# Substitutions in a minibinder against a DUF6948 domain-containing protein

The target was a DUF6948 domain-containing protein from Alphaproteobacteria.

Target sequence: MSNLDKLTIGEARQLASLFSGALPAQPASGSIQPGARVIVRSRDAGVQYGVLEGYEGSTVHLRDARQMWSWTAAQGGTLIDCARHGVSAGKFSDKADAVTVIGACAIIAVHADAVDSLESRKWK

Starting binder sequence: DNYFRFIRWDPIKDKDGKTYYLYVFKEDNGNYLYIVVDAETGDVFLAFFDVDDEEAEEFLKEFGFQ

This is the structural model for those sequences.
Amino acid sequence: MSNLDKLTIGEARQLASLFSGALPAQPASGSIQPGARVIVRSRDAGVQYGVLEGYEGSTVHLRDARQMWSWTAAQGGTLIDCARHGVSAGKFSDKADAVTVIGACAIIAVHADAVDSLESRKWK
Amino acid sequence: DNYFRFIRWDPIKDKDGKTYYLYVFKEDNGNYLYIVVDAETGDVFLAFFDVDDEEAEEFLKEFGFQ
Repeated sequence: MSNLDKLTIGEARQLASLFSGALPAQPASGSIQPGARVIVRSRDAGVQYGVLEGYEGSTVHLRDARQMWSWTAAQGGTLIDCARHGVSAGKFSDKADAVTVIGACAIIAVHADAVDSLESRKWK
Repeated sequence: DNYFRFIRWDPIKDKDGKTYYLYVFKEDNGNYLYIVVDAETGDVFLAFFDVDDEEAEEFLKEFGFQ
């Protein structure tokens, strides 16, 4: 591991298996990594859904991204529920080819069951 | 260089009782990286960047962990 300014999620996951917990040596389907669909919460720039290109610290680069201006989880009520089950309502922007989120505070992995509804939302 | 430090891990549960493992790392700016790992698959489900202790607890509640 290089002496970087920030620990990545992948590096943290690798270290987690050294520090305790009955974790598999490798994730079953993959961790949050480039190419994964994610929801990103920021402190000041709202919520973005997109495909992860990469991140450095709390700066996250997404492609094919859309702002989740409003949202209602298909089950439950949290962004985690949106990521697991999708949404039943919401105003999402059209896709932008690339979005860089400054000040991200959370990245959430999107489950396959959620993708269709997260992809199908419209502004109106 | 290692400007991060492993702090702790804990089992945590979502509102449905499913178990995750929380891992907490300290960043060199004094804030934390939290990762939440699915205990069955080993996949990182959620990460909090550059959070302090109060923010992290509020986000865990907001996202449905208890």

All structures were predicted, and every binding outcome was inferred from them rather than measured.

## 1. Asp43Phe and Phe45Ile

The variant combining Asp43Phe and Phe45Ile was predicted to bind worse than the starting design and was dropped. Binder Asp43 had hydrogen-bonded to the target's Ala28–Gly30 loop, while Phe45 had rested against target Ile80, Arg84 and Ile108. The variant could not be placed reliably, and neither substitution could be blamed individually.

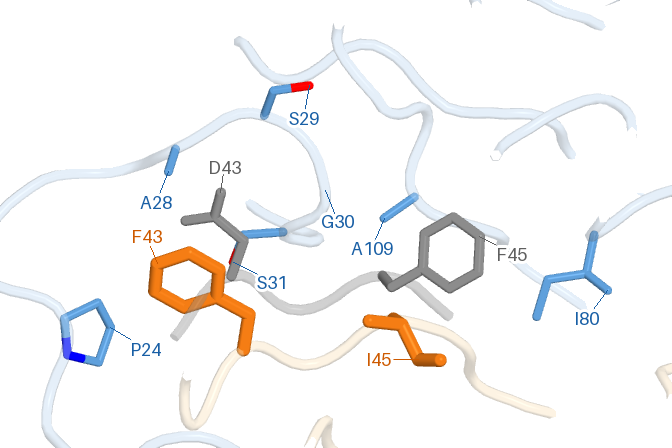
Asp43Phe and Phe45Ile with target Ala28–Ser31, Ile80 and Ala109, showing old side chains in gray, new ones in orange and target residues in blue. The close-ups each come from a single predicted structure, whose polar contacts are dashed; only those that persist from model to model count as bonds in the text.

## 2. Ala47Leu

Ala47Leu left predicted affinity about the same and was not kept. The larger side chain, on the binder's fourth strand, exchanged target Ile9 for Arg13, Ile32 and Tyr55, while the backbone hydrogen bond to target Ile107 held. The binder shifted, and gains at target Lys6–Thr8 may have balanced losses at Phe19, Ser20 and Leu23.

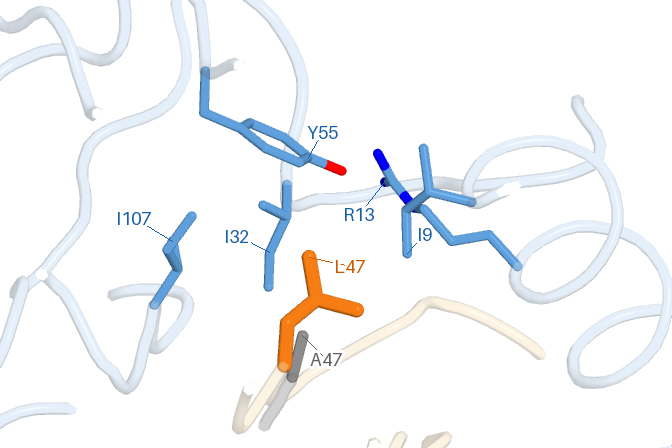
Ala47Leu with target Ile9, Arg13, Ile32, Tyr55 and Ile107.

## 3. Glu55Ala

Glu55Ala was expected to reduce affinity, so the starting design stood. Glu55, in the binder's helix, had formed a salt bridge with target Arg43, whereas the short, uncharged alanine made no lasting contact. Losing that charge pair probably explained the decline.

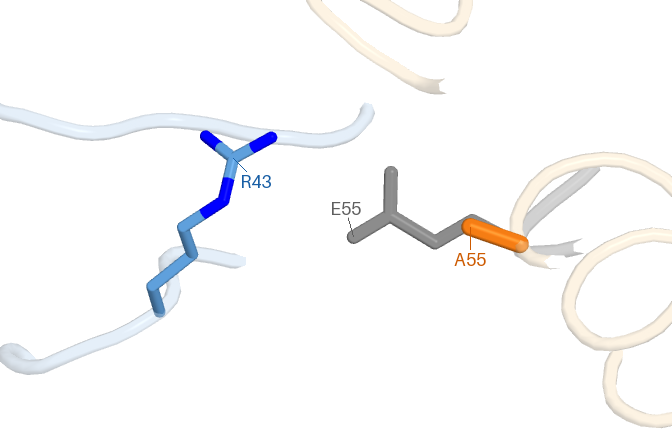
Glu55Ala with target Arg43.

## 4. Phe49Pro

The Phe49Pro variant was predicted to bind better and became the best design so far. In the fourth strand, phenylalanine had contacted target Ile9, Tyr55, Ser58, Ala104 and Ile107 and made a backbone hydrogen bond with Cys105. Proline gave up that bond and sat against target Ser58, Cys105 and Ile107, while binder Val44 gained a backbone bond to target Ile32. The compact ring may have let the strand settle more favorably.

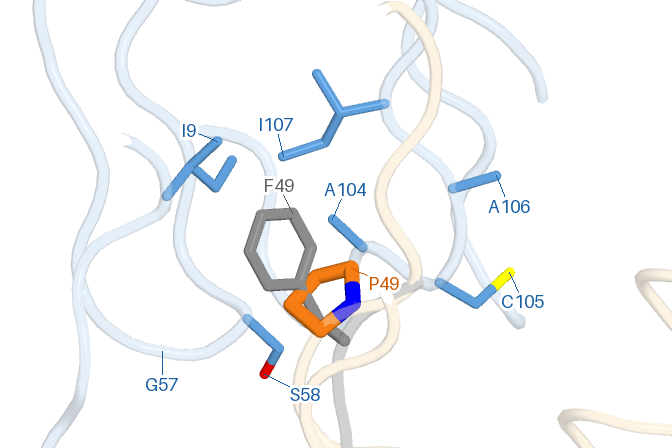
Phe49Pro with target Ile9, Ser58 and Ala104–Ile107.

## 5. Phe4Tyr, Trp9Glu and Ala47Ile

Together, Phe4Tyr, Trp9Glu and Ala47Ile were expected to enhance affinity and were carried forward. In the binder's first strand, Phe4 had touched target Leu7 and Leu15; Tyr4 lay along Leu7–Ile9 and paired its backbone with Leu7. Binder Ile47 reached target Ile32 and Tyr55 instead of Ile9, while position 9 only grazed target Phe19 before and after. The added backbone pairing and fuller hydrophobic packing may have helped, but no substitution was isolated.

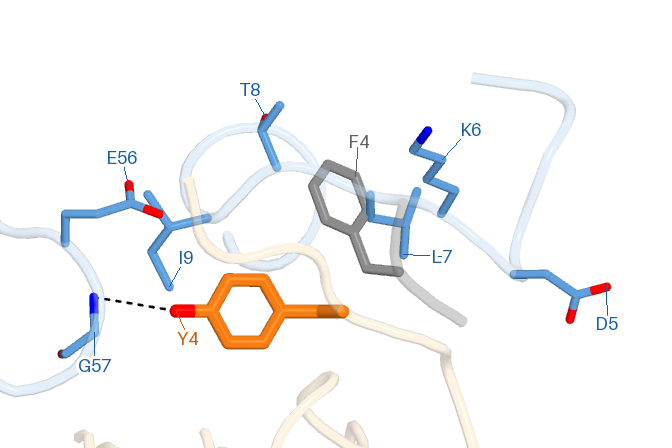
Phe4Tyr with target Asp5–Ile9, Glu56 and Gly57.

## 6. Leu33Phe, Phe45Ser and Pro49Glu

With Leu33Phe, Phe45Ser and Pro49Glu, the design was predicted to bind far worse and was discarded. Binder Leu33 had contacted target Ile9, Phe45 had met target Ile80 and Arg84, and Pro49 had adjoined target Ser58, Ala104 and Cys105. Added bulk or polarity may have disturbed these sites, but the modelled complex was too uncertain to tell.

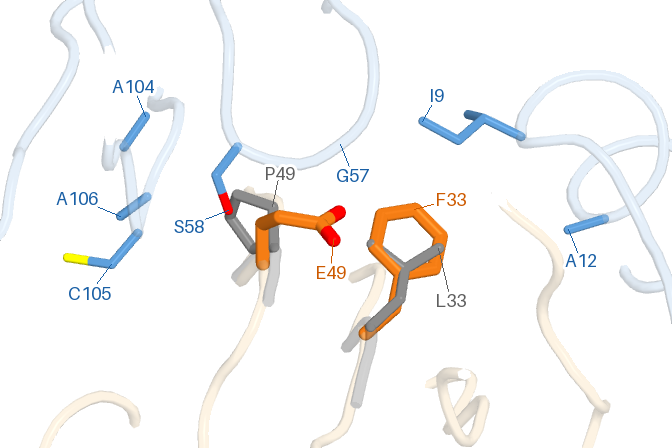
Leu33Phe and Pro49Glu with target Ile9, Ala12, Ser58 and Ala104–Ala106.

## 7. Tyr4Arg

Tyr4Arg made little difference to predicted affinity and was not adopted. Arginine turned to target Phe19, abandoning tyrosine's contacts with target Leu7–Ile9, including the backbone bond. This suggested that those interactions were dispensable or could be compensated.

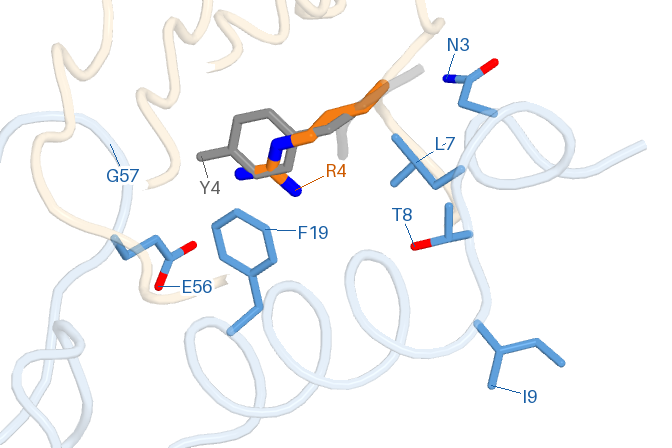
Tyr4Arg with target Leu7–Ile9 and Phe19.

## 8. Ile35Val and Pro49Arg

Ile35Val with Pro49Arg was expected to reduce affinity sharply, and neither was kept. Ile35, in the binder's third strand, had covered Ala12, Arg13 and Ala16 on a target helix. Valine offered less nonpolar surface, and arginine may have been too large for proline's place beside target Ser58, Ala104 and Cys105. No dependable binding arrangement emerged to check either idea.

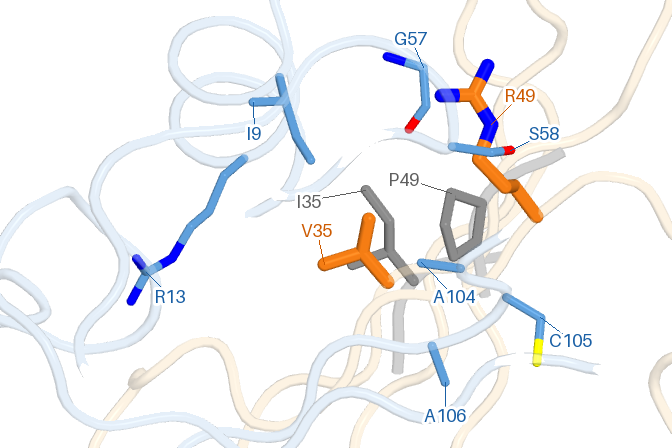
Ile35Val and Pro49Arg with target Ile9, Arg13, Ser58 and Ala104–Ala106.

## 9. Phe48Val, Asp50Asn and Val51Gln

The variant carrying Phe48Val, Asp50Asn and Val51Gln was predicted to bind much worse and was set aside. Binder position 48 lost its packing against target Ala106, and position 50 lost its backbone hydrogen bond to target Arg43. Binder Gln51 bonded to that arginine instead, apparently without making up for a looser fourth strand.

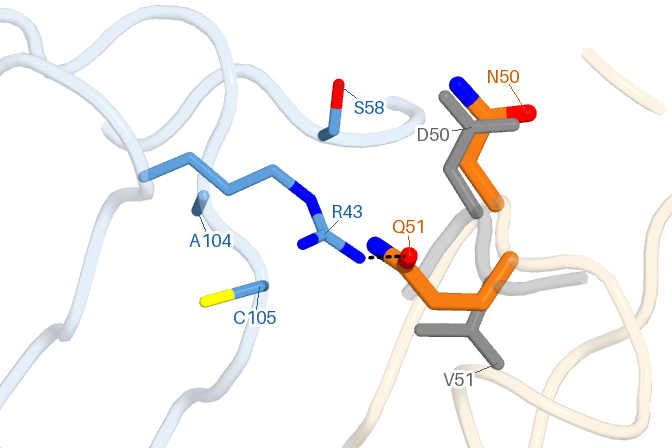
Asp50Asn and Val51Gln with target Arg43, Ser58, Ala104 and Cys105.

## 10. Asp43Val, Ile47Val and Phe48His

Asp43Val, Ile47Val and Phe48His were jointly expected to reduce affinity greatly and were dropped. Binder Asp43 had lain against target Gly30 and Ser31, Ile47 against target Ile32 and Tyr55, and Phe48 against target Ala106. Smaller or more polar strand residues may have weakened hydrophobic packing, although the variant's position on the target was unresolved.

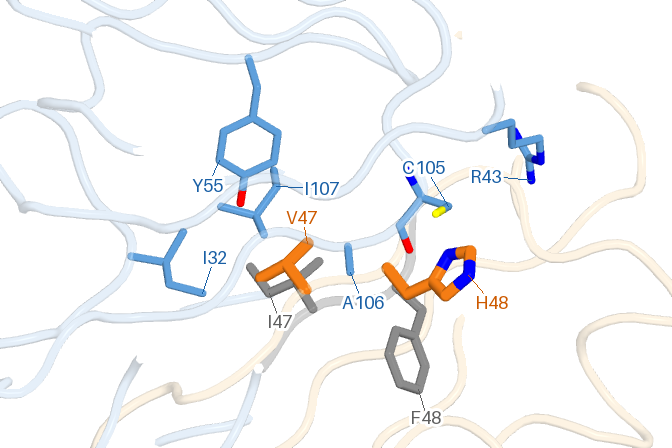
Ile47Val and Phe48His with target Ile32, Tyr55 and Cys105–Ile107.

## 11. Asp1Ser and Phe45Pro

The variant with Asp1Ser and Phe45Pro was predicted to bind far better and became the best design so far. Binder position 1 only brushed target Glu56 in either form. Binder Pro45 kept the backbone hydrogen bond to target Ala109 but lost phenylalanine's contacts with target Ile80 and Arg84. The contacts did not explain the gain. Proline may have stiffened the loop before the fourth strand, but its effect was not separated from serine's.

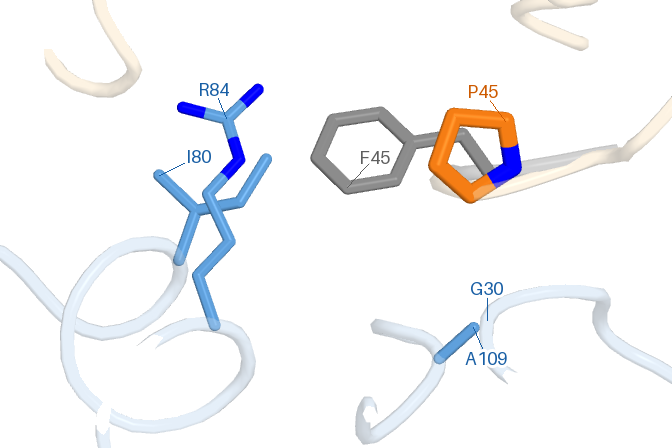
Phe45Pro with target Gly30, Ile80, Arg84 and Ala109.

## 12. Val44Ile and Phe59Leu

Predicted affinity was essentially unchanged by Val44Ile and Phe59Leu, which were not retained. In the binder's loop, Ile44 preserved valine's packing against target Arg13 and backbone bonds to Ser31 and Ile32, adding packing against Ile32. In its helix, Leu59 only skimmed target Cys105, on which phenylalanine had rested.

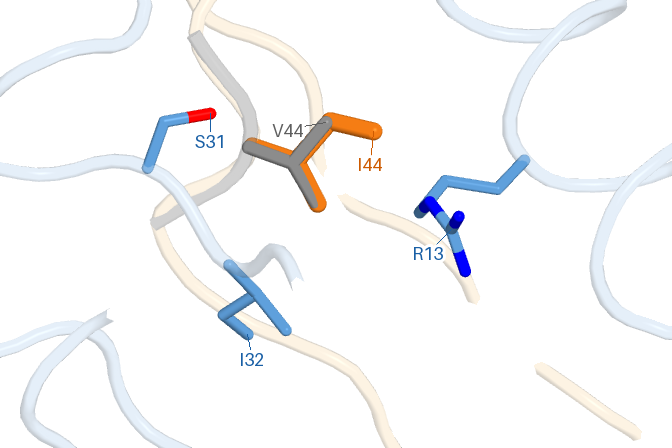
Val44Ile with target Arg13, Ser31 and Ile32.

## 13. Val44Thr and Glu62Ala

Val44Thr with Glu62Ala was expected to reduce affinity substantially, and both were discarded. The more polar threonine kept the backbone bonds but no longer leaned on target Arg13, while alanine removed the salt bridge between binder Glu62 and target Arg41. Either loss, or both, could have been responsible.

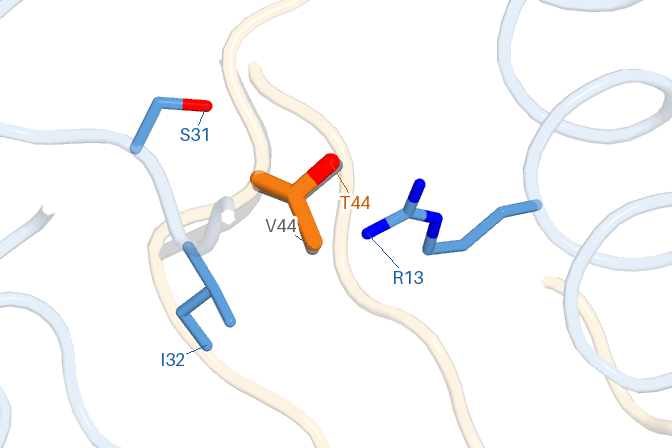
Val44Thr with target Arg13, Ser31 and Ile32.

## 14. Asp50Leu

The Asp50Leu variant was predicted to bind far worse and was dropped. Leucine retained the backbone bond to target Arg43 and the contact with Ser58, so local contacts did not explain the result. A hydrophobic group may have suited these polar neighbors poorly. Farther away, binder Asn2 and Tyr4 lost hydrogen bonds to target Glu56 and Gly57, respectively.

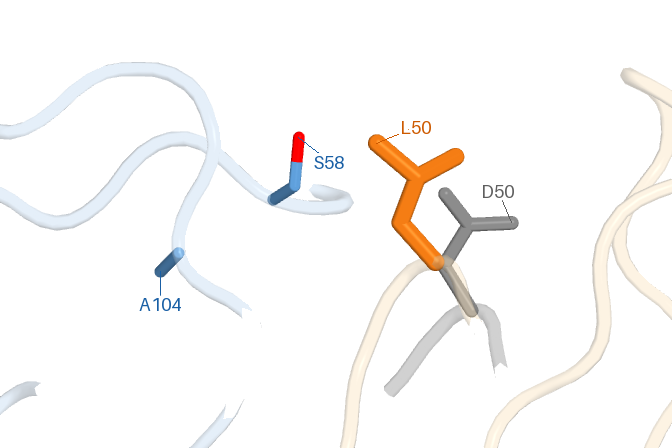
Asp50Leu with target Ser58 and Ala104.

## 15. Glu9Arg

Glu9Arg was expected to leave affinity about level and was not kept. Glutamate had scarcely reached target Phe19, and arginine found no consistent partner, so the charge reversal probably fell outside the main interface.

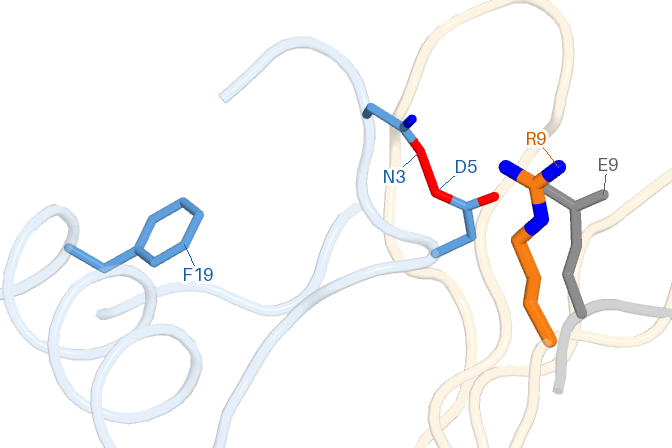
Glu9Arg with target Asn3, Asp5 and Phe19.

## 16. Val44Asp

Val44Asp was expected to reduce affinity steeply, so valine stayed. Aspartate formed a salt bridge with target Arg13 and hydrogen bonds to Ser31 and Ile32, but these replaced valine's packing against Arg13 and the bonds made by its backbone. The new interactions may not have repaid those losses and the cost of stripping water from a carboxylate.

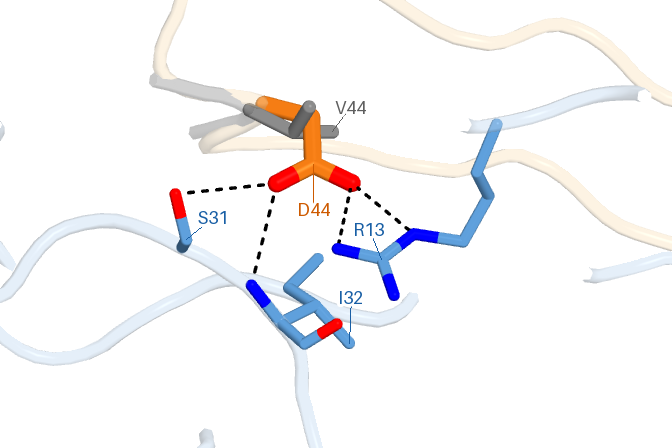
Val44Asp with target Arg13, Ser31 and Ile32.

## 17. Phe59Leu

With Phe59Leu alone, the design was predicted to bind about as well as the best design so far, which was retained. Leucine again made only marginal contact with target Arg41 and Cys105. Binder Val51 gained packing against that cysteine and Asp50 a salt bridge to target Arg43, possibly compensating for the missing ring.

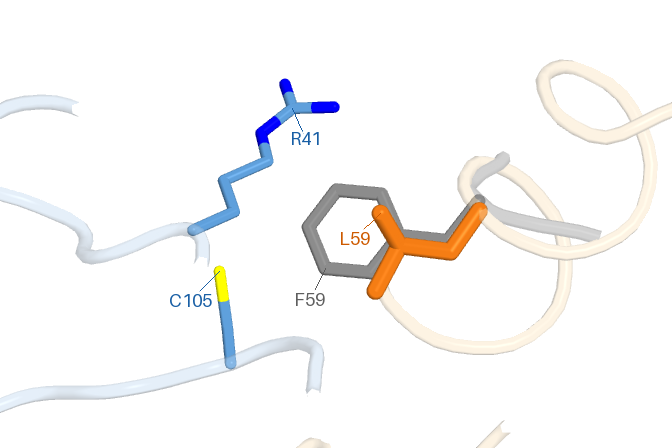
Phe59Leu with target Arg41 and Cys105.

## 18. Ser1Asn, Tyr4Met and Val44Gln

The variant combining Ser1Asn, Tyr4Met and Val44Gln was predicted to bind much worse and was discarded. Binder Asn1 had no stable contact, and Met4 preserved the interactions with target Leu7–Ile9 but not tyrosine's hydrogen bond to Gly57. Binder Gln44 hydrogen-bonded to target Arg13 while losing the backbone bonds to Ser31 and Ile32, a plausible cause that was not tested alone.

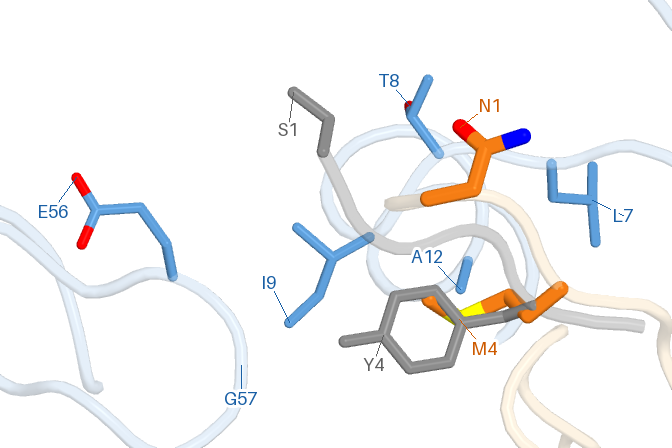
Ser1Asn and Tyr4Met with target Leu7–Ile9, Ala12, Glu56 and Gly57.

## 19. Asn2Lys

Asn2Lys had no appreciable effect on predicted affinity and was not adopted. Near the binder's N-terminus, lysine kept the packing and hydrogen bond with target Glu56 and also touched Gly57. That bond came from the binder's backbone, which probably explained the tolerance.

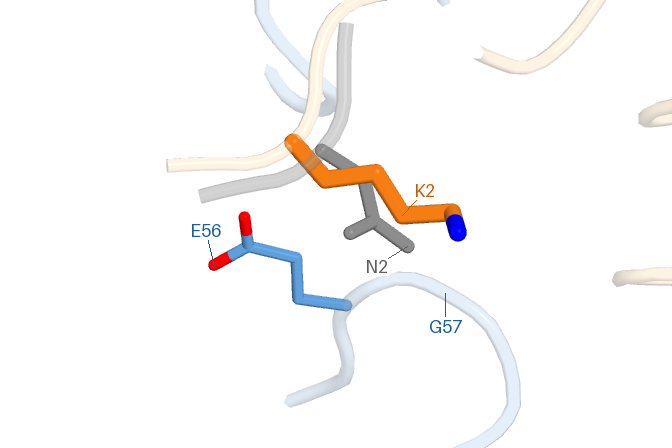
Asn2Lys with target Glu56 and Gly57.

## Final design and target preferences

The best design overall was variant 11, which was predicted to bind far better than the start, with a confidently modelled interface. It carried Asp1Ser, Phe4Tyr, Trp9Glu, Phe45Pro, Ala47Ile and Phe49Pro.

Final sequence: SNYYRFIREDPIKDKDGKTYYLYVFKEDNGNYLYIVVDAETGDVPLIFPDVDDEEAEEFLKEFGFQ

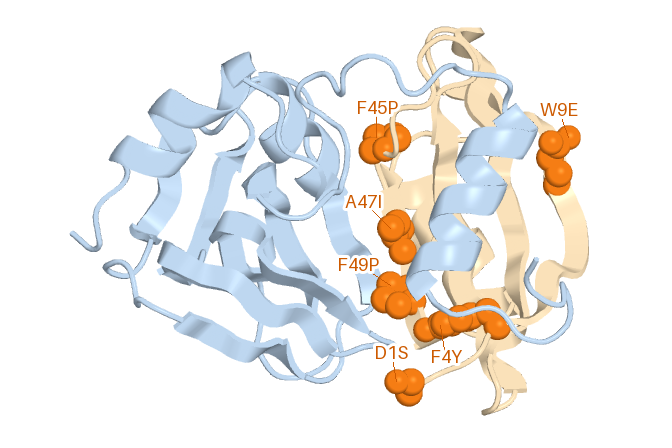
The final complex, with the target in pale blue, the binder in pale orange and side chains differing from the start as orange spheres.

The predictions favored a binder whose backbone bonded to target Ile32, Ala109 and Ile107 through positions 44, 45 and 47. Side chains along this stretch were nonpolar: valine or isoleucine at 44, followed by Pro45, Leu46, Ile47, Phe48 and Pro49. Among the retained substitutions, only Phe49Pro showed a predicted benefit on its own. Binder Tyr23, Phe25, Leu33 and Val37 covered the target's N-terminal helix, and binder Phe63 met the hydrophobic patch around target Leu79 and Ile80.

Beside this core, the predictions favored acidic residues: binder Asp50 and Glu55 near target Arg43 and, less certainly, Glu62 opposite target Arg41. Binder positions 2, 4, 9 and 59 tolerated the single substitutions tried. The predictions argued against aspartate at binder position 44, even with a new salt bridge, and against leucine at 50 or alanine at 55. Other polar residues at 44, charged residues at 49 and replacements of Phe48 also appeared best avoided, although these were tried only alongside other substitutions.